The target is a eukaryotic tRNA (guanine(46)-N(7))-methyltransferase: MFFCFPDPHFKKSKHKARIITFTLLTEYAFILRPQGILYTITDVEDLHHWMVAHLDYHPLFQRLSEEELHLDPCISIMTSETEEAKKVSRNNGQKFIACYKRLDDIY

The starting design is an 85-residue minibinder: PSQEERFKRAIEEARELLQEAEDDEEAALVFRAMYRLLYIAARGGREELFDNFEELLRDVPERFAEEAAEFARELDRQRAAVRAQ

The two are predicted to dock like this:
């Protein structure tokens, strides 16, 4: 499941329209198989911190370790191969990634 | 934090979102997430988490009282089902 450069909705009154919220994460966890991966990338630091904050506290997601990221071939594709990622690089923008595995339901 | 602690935080987040909900559609999304969390806790036999749902229901805004009553009935059904196992 991939969230590549989603709309940041900078205004606080529009933060409810962000694609990562408590309610939407619970929906995503219901769809995603255990051990499935949720990938996020953005060039907006505020949005990155928002996504990390929501995902770190959700009971069905756990952040991938640096070793897990290194082994995942989707990371290089997401950061370097998409048109949006290339546009960010051309504009000397920074890319922030946060990737999470769907935990098992038990306990 | 443990998965149990994360579940309790998720239930608390749902409580806060109901306080802040501006319309019926926003509240409906929160209740749907609550049902999913309830069914996950029930399948895991985590009956102790049902107390956290009960605490949430005491603080639901009156405009959502019908939705809260429906959830409370489902909570009671799930508690009975877990105990019958």
């Amino acid at each position: 499941m991939f969230f590549c450069f989603p709309d940041p909705h900078f205004k606080k009154s529009k933060h409810k329209a962000r694609i990562i919220t408590f309610t939407l994460l619970t929906e995503y966890a219901f769809i995603l198989r255990p051990q499935g991966i949720l990938y996020t990338i953005t060039d907006v630091e505020d949005l990155h911190h928002w996504m990390v904050a929501h995902l770190d506290y959700h009971p069905l997601f756990q952040r991938l370790s640096e070793e897990e990221l290194h082994l995942d071939p989707c990371i290089s594709i997401m950061t370097s191969e998409t048109e949006e990622a290339k546009k960010v690089s051309r504009n000397n923008g920074q890319k922030f990634i946060a990737c999470y595995k769907r935990l098992d339901d038990i306990y | 934090p443990s998965q149990e602690e994360r579940f309790k935080r998720a239930i608390e987040e749902a409580r806060e979102l109901l306080q802040e909900a501006e319309d019926d559609e926003e509240a409906a999304l929160v209740f749907r997430a609550m049902y999913r969390l309830l069914y996950i806790a029930a399948r895991g036999g985590r009956e102790e988490l049902f107390d956290n749902f009960e605490e949430l229901l005491r603080d639901v805004p009156e405009r959502f009282a019908e939705e809260a009553a429906e959830f409370a009935r489902e909570l009671d059904r799930q508690r009975a089902a877990v105990r019958a196992q």

The site on the target includes a helix bearing F22, T23, T26, E27 and F30, a stretch from D56 to F61, and the end of the chain from R102 to Y107. Nothing here is measured: all structures and effects on binding are computed. Each variant is built on the best design so far, the incumbent, and compared with it.

The starting design has no reliable pose, so no partners can be assigned to its R32, in helix 2. Assume R32W is introduced. Is binding predicted to drop? Yes, it is. The variant also lacks a reliable pose, leaving no contacts to explain why.

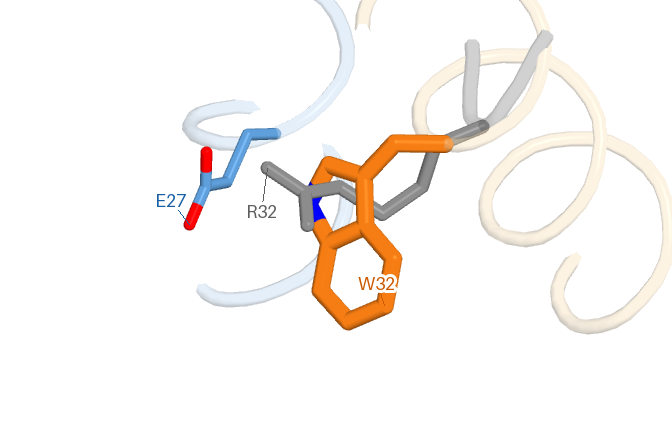
R32W near target E27, with the old side chain gray, the new one orange and the target blue. Each close-up shows one of several predicted models, with close polar atoms joined by dashes; the description keeps to bonds found in a majority of the models.

R6I replaces an arginine in binder helix 1 whose partners are equally uncertain. Can this variant out-bind the incumbent? No, it is predicted to fall short. Its placement remains unresolved, as does the reason.

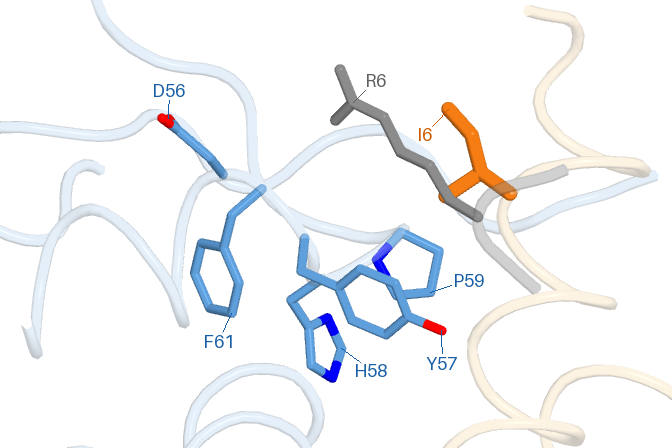
R6I beside target D56, Y57, H58, P59 and F61.

A33W enlarges an alanine in binder helix 2, again without assignable contacts. Is that bad news for binding? Yes, predicted binding suffers. There is still no trustworthy interface to interpret, and the starting design stays.

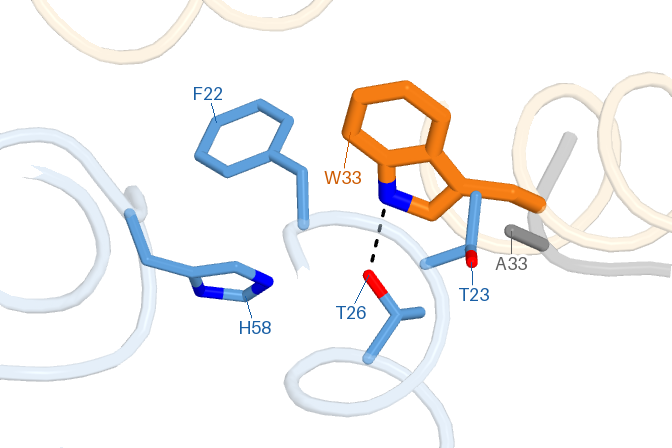
A33W beside target F22, T23, T26 and H58.

Binder A10, in helix 1, has no established partners either. Assume A10W is introduced. Is binding predicted to drop? No, it is predicted to rise sharply, and this variant becomes the incumbent. A confident pose appears, with W10 against target F22, T26 and P59 and hydrogen-bonded to T26. The broad indole probably anchors the binder by bridging two parts of the site.

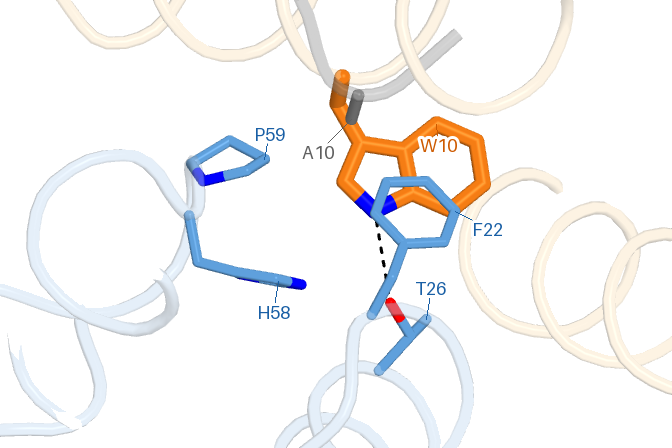
A10W among target F22, T26, H58 and P59.

Binder E13, a turn further along helix 1, rests against target F22. Can E13F out-bind the incumbent? No, its predicted binding is weaker. F13 still meets F22, while binder L37 and R46 gain contacts with target P59 and I106, respectively. These additions do not explain the loss.

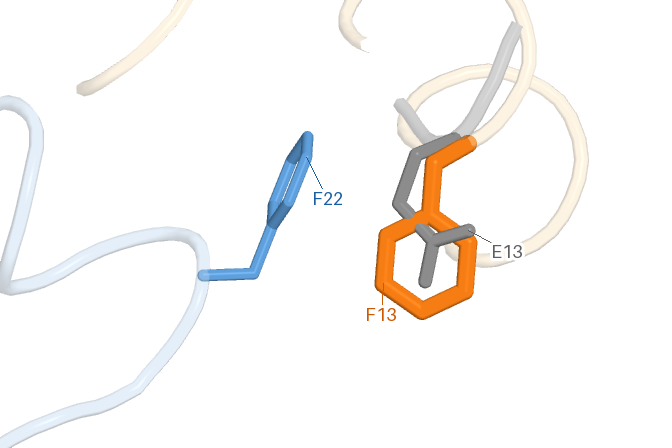
E13F next to target F22.

In binder helix 2, L29 touches target T23, while R36 lies against target F30 and forms a salt bridge with E27. Is L29S+R36D bad news? Yes, modelled binding suffers. S29 keeps T23, but D36 keeps only F30, and binder R32 stops packing against E27. An acid near E27 may be unwelcome, though neither edit is tested alone.

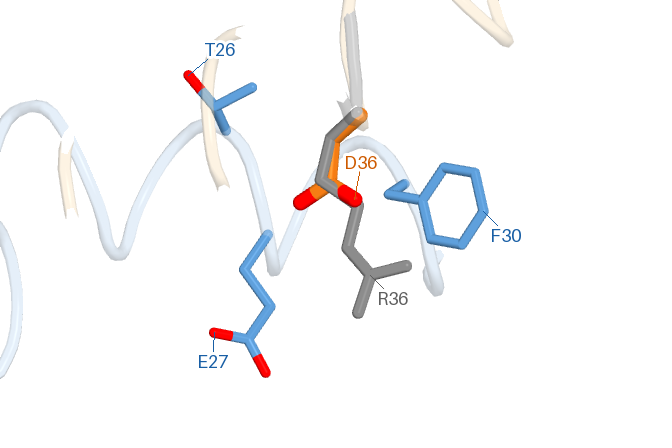
R36D beside target T26, E27 and F30.

Binder I40, in helix 2, nestles against target F30, L60 and D105. Suppose I40N is introduced. Is binding predicted to drop? Yes, it is. N40 touches target F30 and I106 but leaves L60 and D105, and binder W10 loses its hydrogen bond to target T26. A polar amide probably suits this largely hydrophobic patch less well.

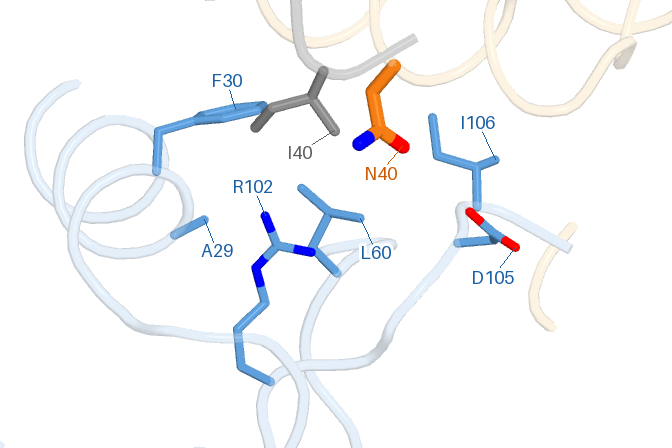
I40N among target F30, L60, D105 and I106.

Binder W10 spans target F22, T26 and P59 and hydrogen-bonds to T26. Can W10M out-bind the incumbent? No, it is predicted to fall far short. The binder can no longer be placed with confidence, suggesting that a flexible hydrophobic chain cannot stand in for the rigid ring and its NH.

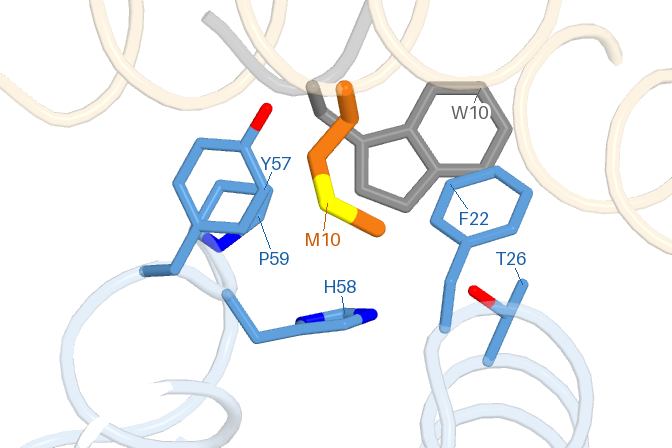
W10M among target F22, T26, Y57, H58 and P59.

Binder R32 forms a salt bridge with target E27, and binder I40 contacts target F30, L60 and D105. Is R32Y+I40F bad news? Yes, predicted binding suffers. Y32 hydrogen-bonds to E27 and F40 adds target I106, but the bond from binder W10 to target T26 disappears. Either the lost charge pair or the added bulk could be responsible.

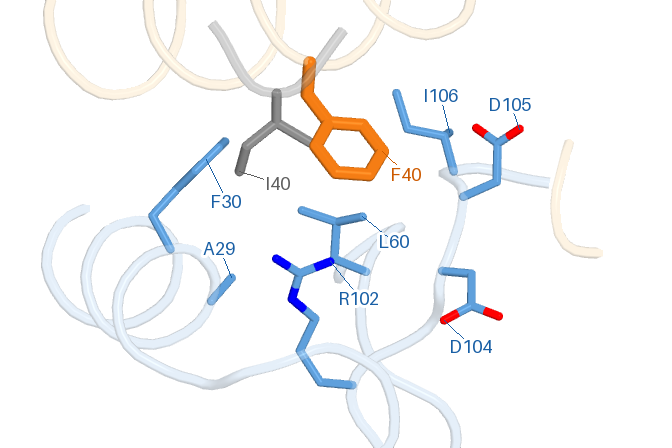
I40F among target F30, L60, D105 and I106.

Binder R36 leans on target E27 and F30, pairing its charge with E27. Assume R36L is introduced. Is binding predicted to drop? No, it is predicted to stay about level, and the incumbent remains. L36 touches target T26, E27 and F30, so the salt bridge appears dispensable, perhaps offset by new packing.

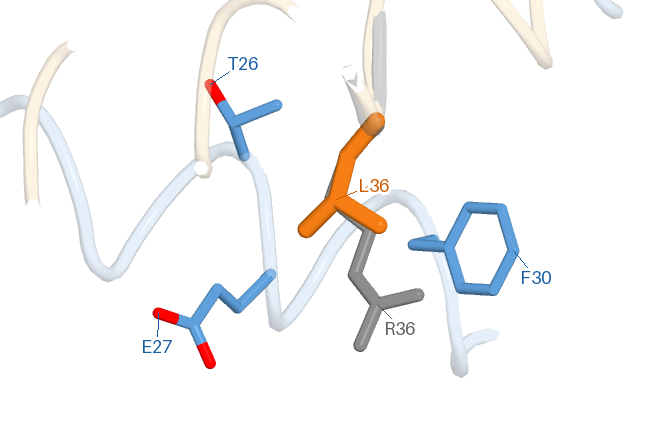
R36L beside target T26, E27 and F30.

I40D puts an acid where the binder's isoleucine meets target F30, L60 and D105. Can it out-bind the incumbent? No, predicted binding is far weaker. D40 hydrogen-bonds to the backbone of target I106, but leaves F30 and L60 and sits close to the negative D105. Binder W10 also loses its hydrogen bond. Repulsion on top of lost hydrophobic contact would explain why aspartate fares worse than asparagine.

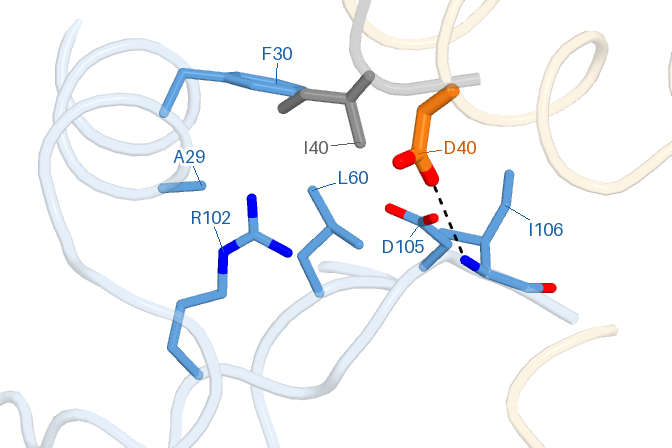
I40D among target F30, L60, D105 and I106.

Binder L29 contacts target T23, and binder G44, late in helix 2, only grazes target I106 and Y107. Is L29F+G44S bad news? Yes, computed binding suffers. F29 retains T23, and S44 hydrogen-bonds to the backbone of I106. The contacts offer no clear cause, and the two edits cannot be separated.

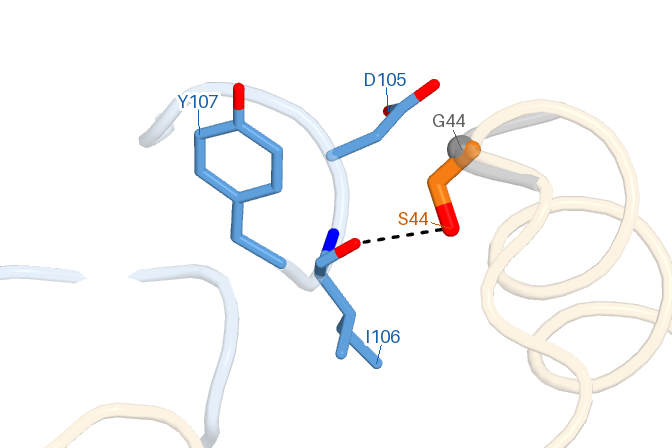
G44S beside target D105, I106 and Y107.

Binder Q3, early in helix 1, hydrogen-bonds to the backbone of target P59. Suppose Q3W is introduced. Is binding predicted to drop? Yes, it is. W3 keeps that bond and lies against target P59, L60 and Y107, so the contacts leave this decline unexplained.

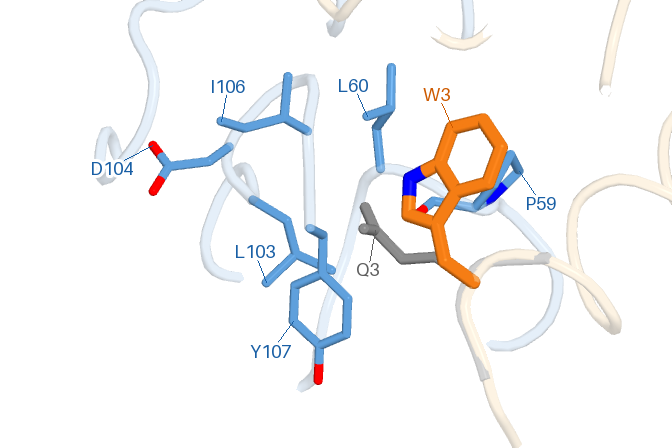
Q3W near target P59, L60 and Y107.

Binder R6 touches target H58 and P59 and hydrogen-bonds to the backbone of F61, while binder E13 meets target F22. Can R6K+E13S out-bind the incumbent? Yes, it is predicted to, and both edits are carried forward. K6 keeps the arginine's partners and adds target Y57 and a bond to the backbone of D56. S13 stays against F22, and binder R46 reaches target I106. Lysine may fit these backbone carbonyls better, but the gain belongs to the pair.

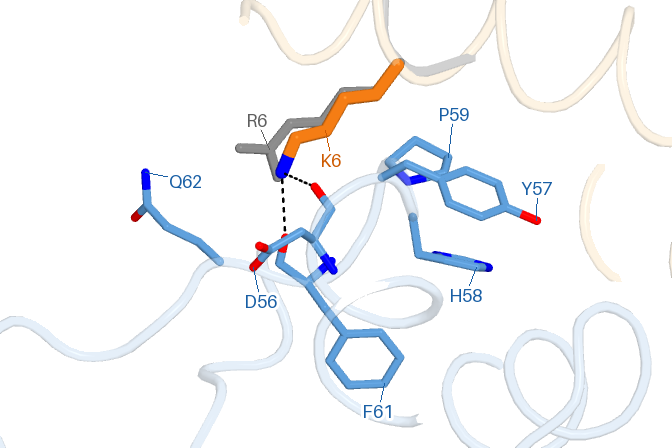
R6K beside target D56, Y57, H58, P59 and F61.

In this new incumbent, binder W10 still contacts target F22, T26 and P59 and bonds to T26. Is W10M bad news here? Yes, predicted binding suffers badly. A pose survives, with M10 against target F22, H58 and P59, but both its packing and its bond with T26 are gone. Tryptophan's shape and hydrogen-bond donor again seem hard to replace.

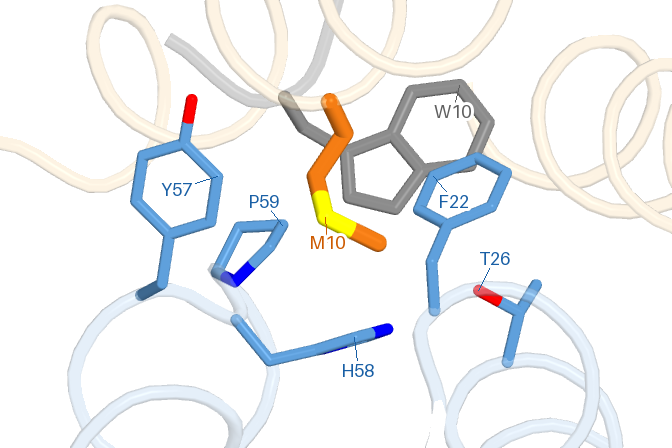
W10M near target F22, T26, Y57, H58 and P59.

Binder A33 sits against target T23 and T26. Assume A33N is introduced. Is binding predicted to drop? Yes, it is. N33 hydrogen-bonds to target T26, E27 and the backbone of T23, yet binder W10 and I40 lose their packing against target T26 and F30, respectively. The larger side chain may disturb a close fit.

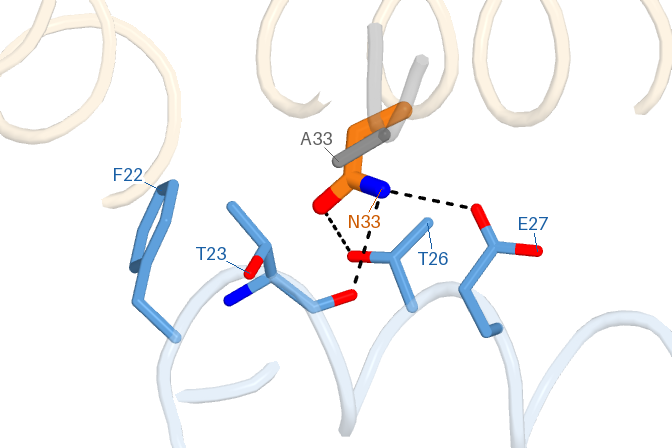
A33N beside target F22, T23, T26 and E27.

Binder R9, in helix 1, lies along target Y57. Can R9E out-bind the incumbent? No, the prediction is roughly a tie, and R9 stays. E9 also lies along Y57, suggesting that this contact depends little on the sign of the charge.

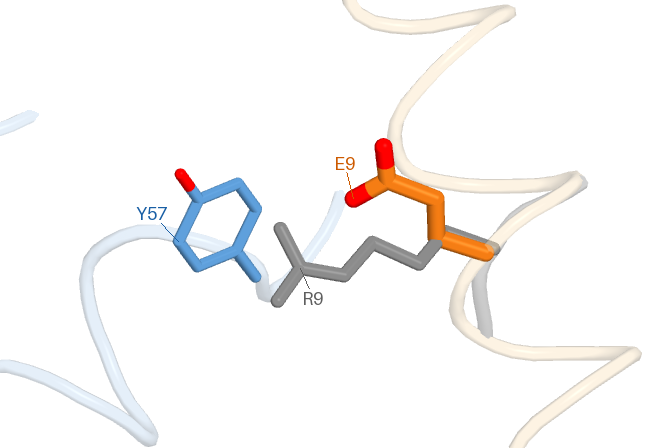
R9E next to target Y57.

Binder R36 still touches target F30 and forms its salt bridge with E27. Is R36S bad news? No, good news: predicted binding rises, and this variant becomes the incumbent. S36 contacts target T26, E27 and F30. Binder F7, Y39 and I40 gain contacts with target L60, F30 and A29, respectively, although binder K6 and Q3 give up some packing. Since leucine only ties and aspartate loses as part of a pair, a small, uncharged residue may let the helices settle closer.

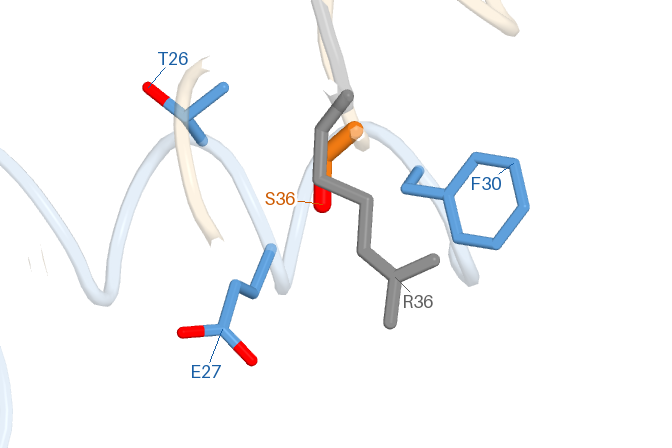
R36S beside target T26, E27 and F30.

The best design overall carries R6K+A10W+E13S+R36S and is predicted to bind far better than the start, with a confident interface: PSQEEKFKRWIESARELLQEAEDDEEAALVFRAMYSLLYIAARGGREELFDNFEELLRDVPERFAEEAAEFARELDRQRAAVRAQ

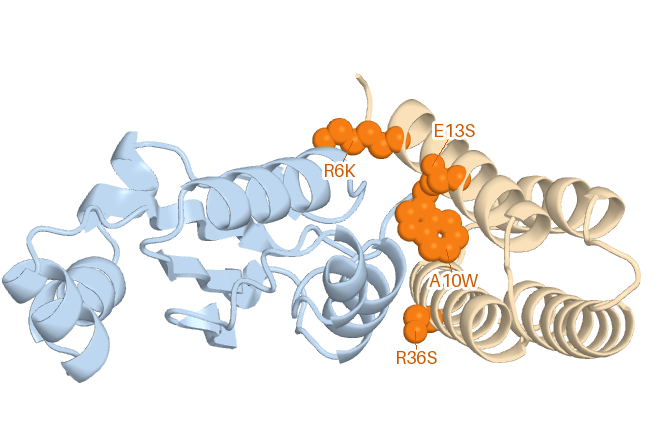
The whole final complex, with the target pale blue, the binder pale orange and the side chains that differ from the start as orange spheres.

Above all, the predictions favor tryptophan at binder position 10, against target F22 and hydrogen-bonded to T26. Elsewhere on helix 1, they favor Q3 and K6 bonding to the target backbone at P59 and D56, F7 covering target P59, L60 and Y107, and S13 beside target F22, though K6 and S13 are supported only together. Position 9 tolerates either charge.

On helix 2, they favor a small alanine at 33, a small, neutral serine at 36 and a hydrophobic isoleucine at 40, facing target F30 and L60. Binder E26, R32 and R43 supply salt bridges to target K16, E27 and D105, respectively. The predictions argue against methionine at 10, larger residues at 33, aromatic bulk at 3 or 13, and polar residues at 40, especially an acid beside target D105.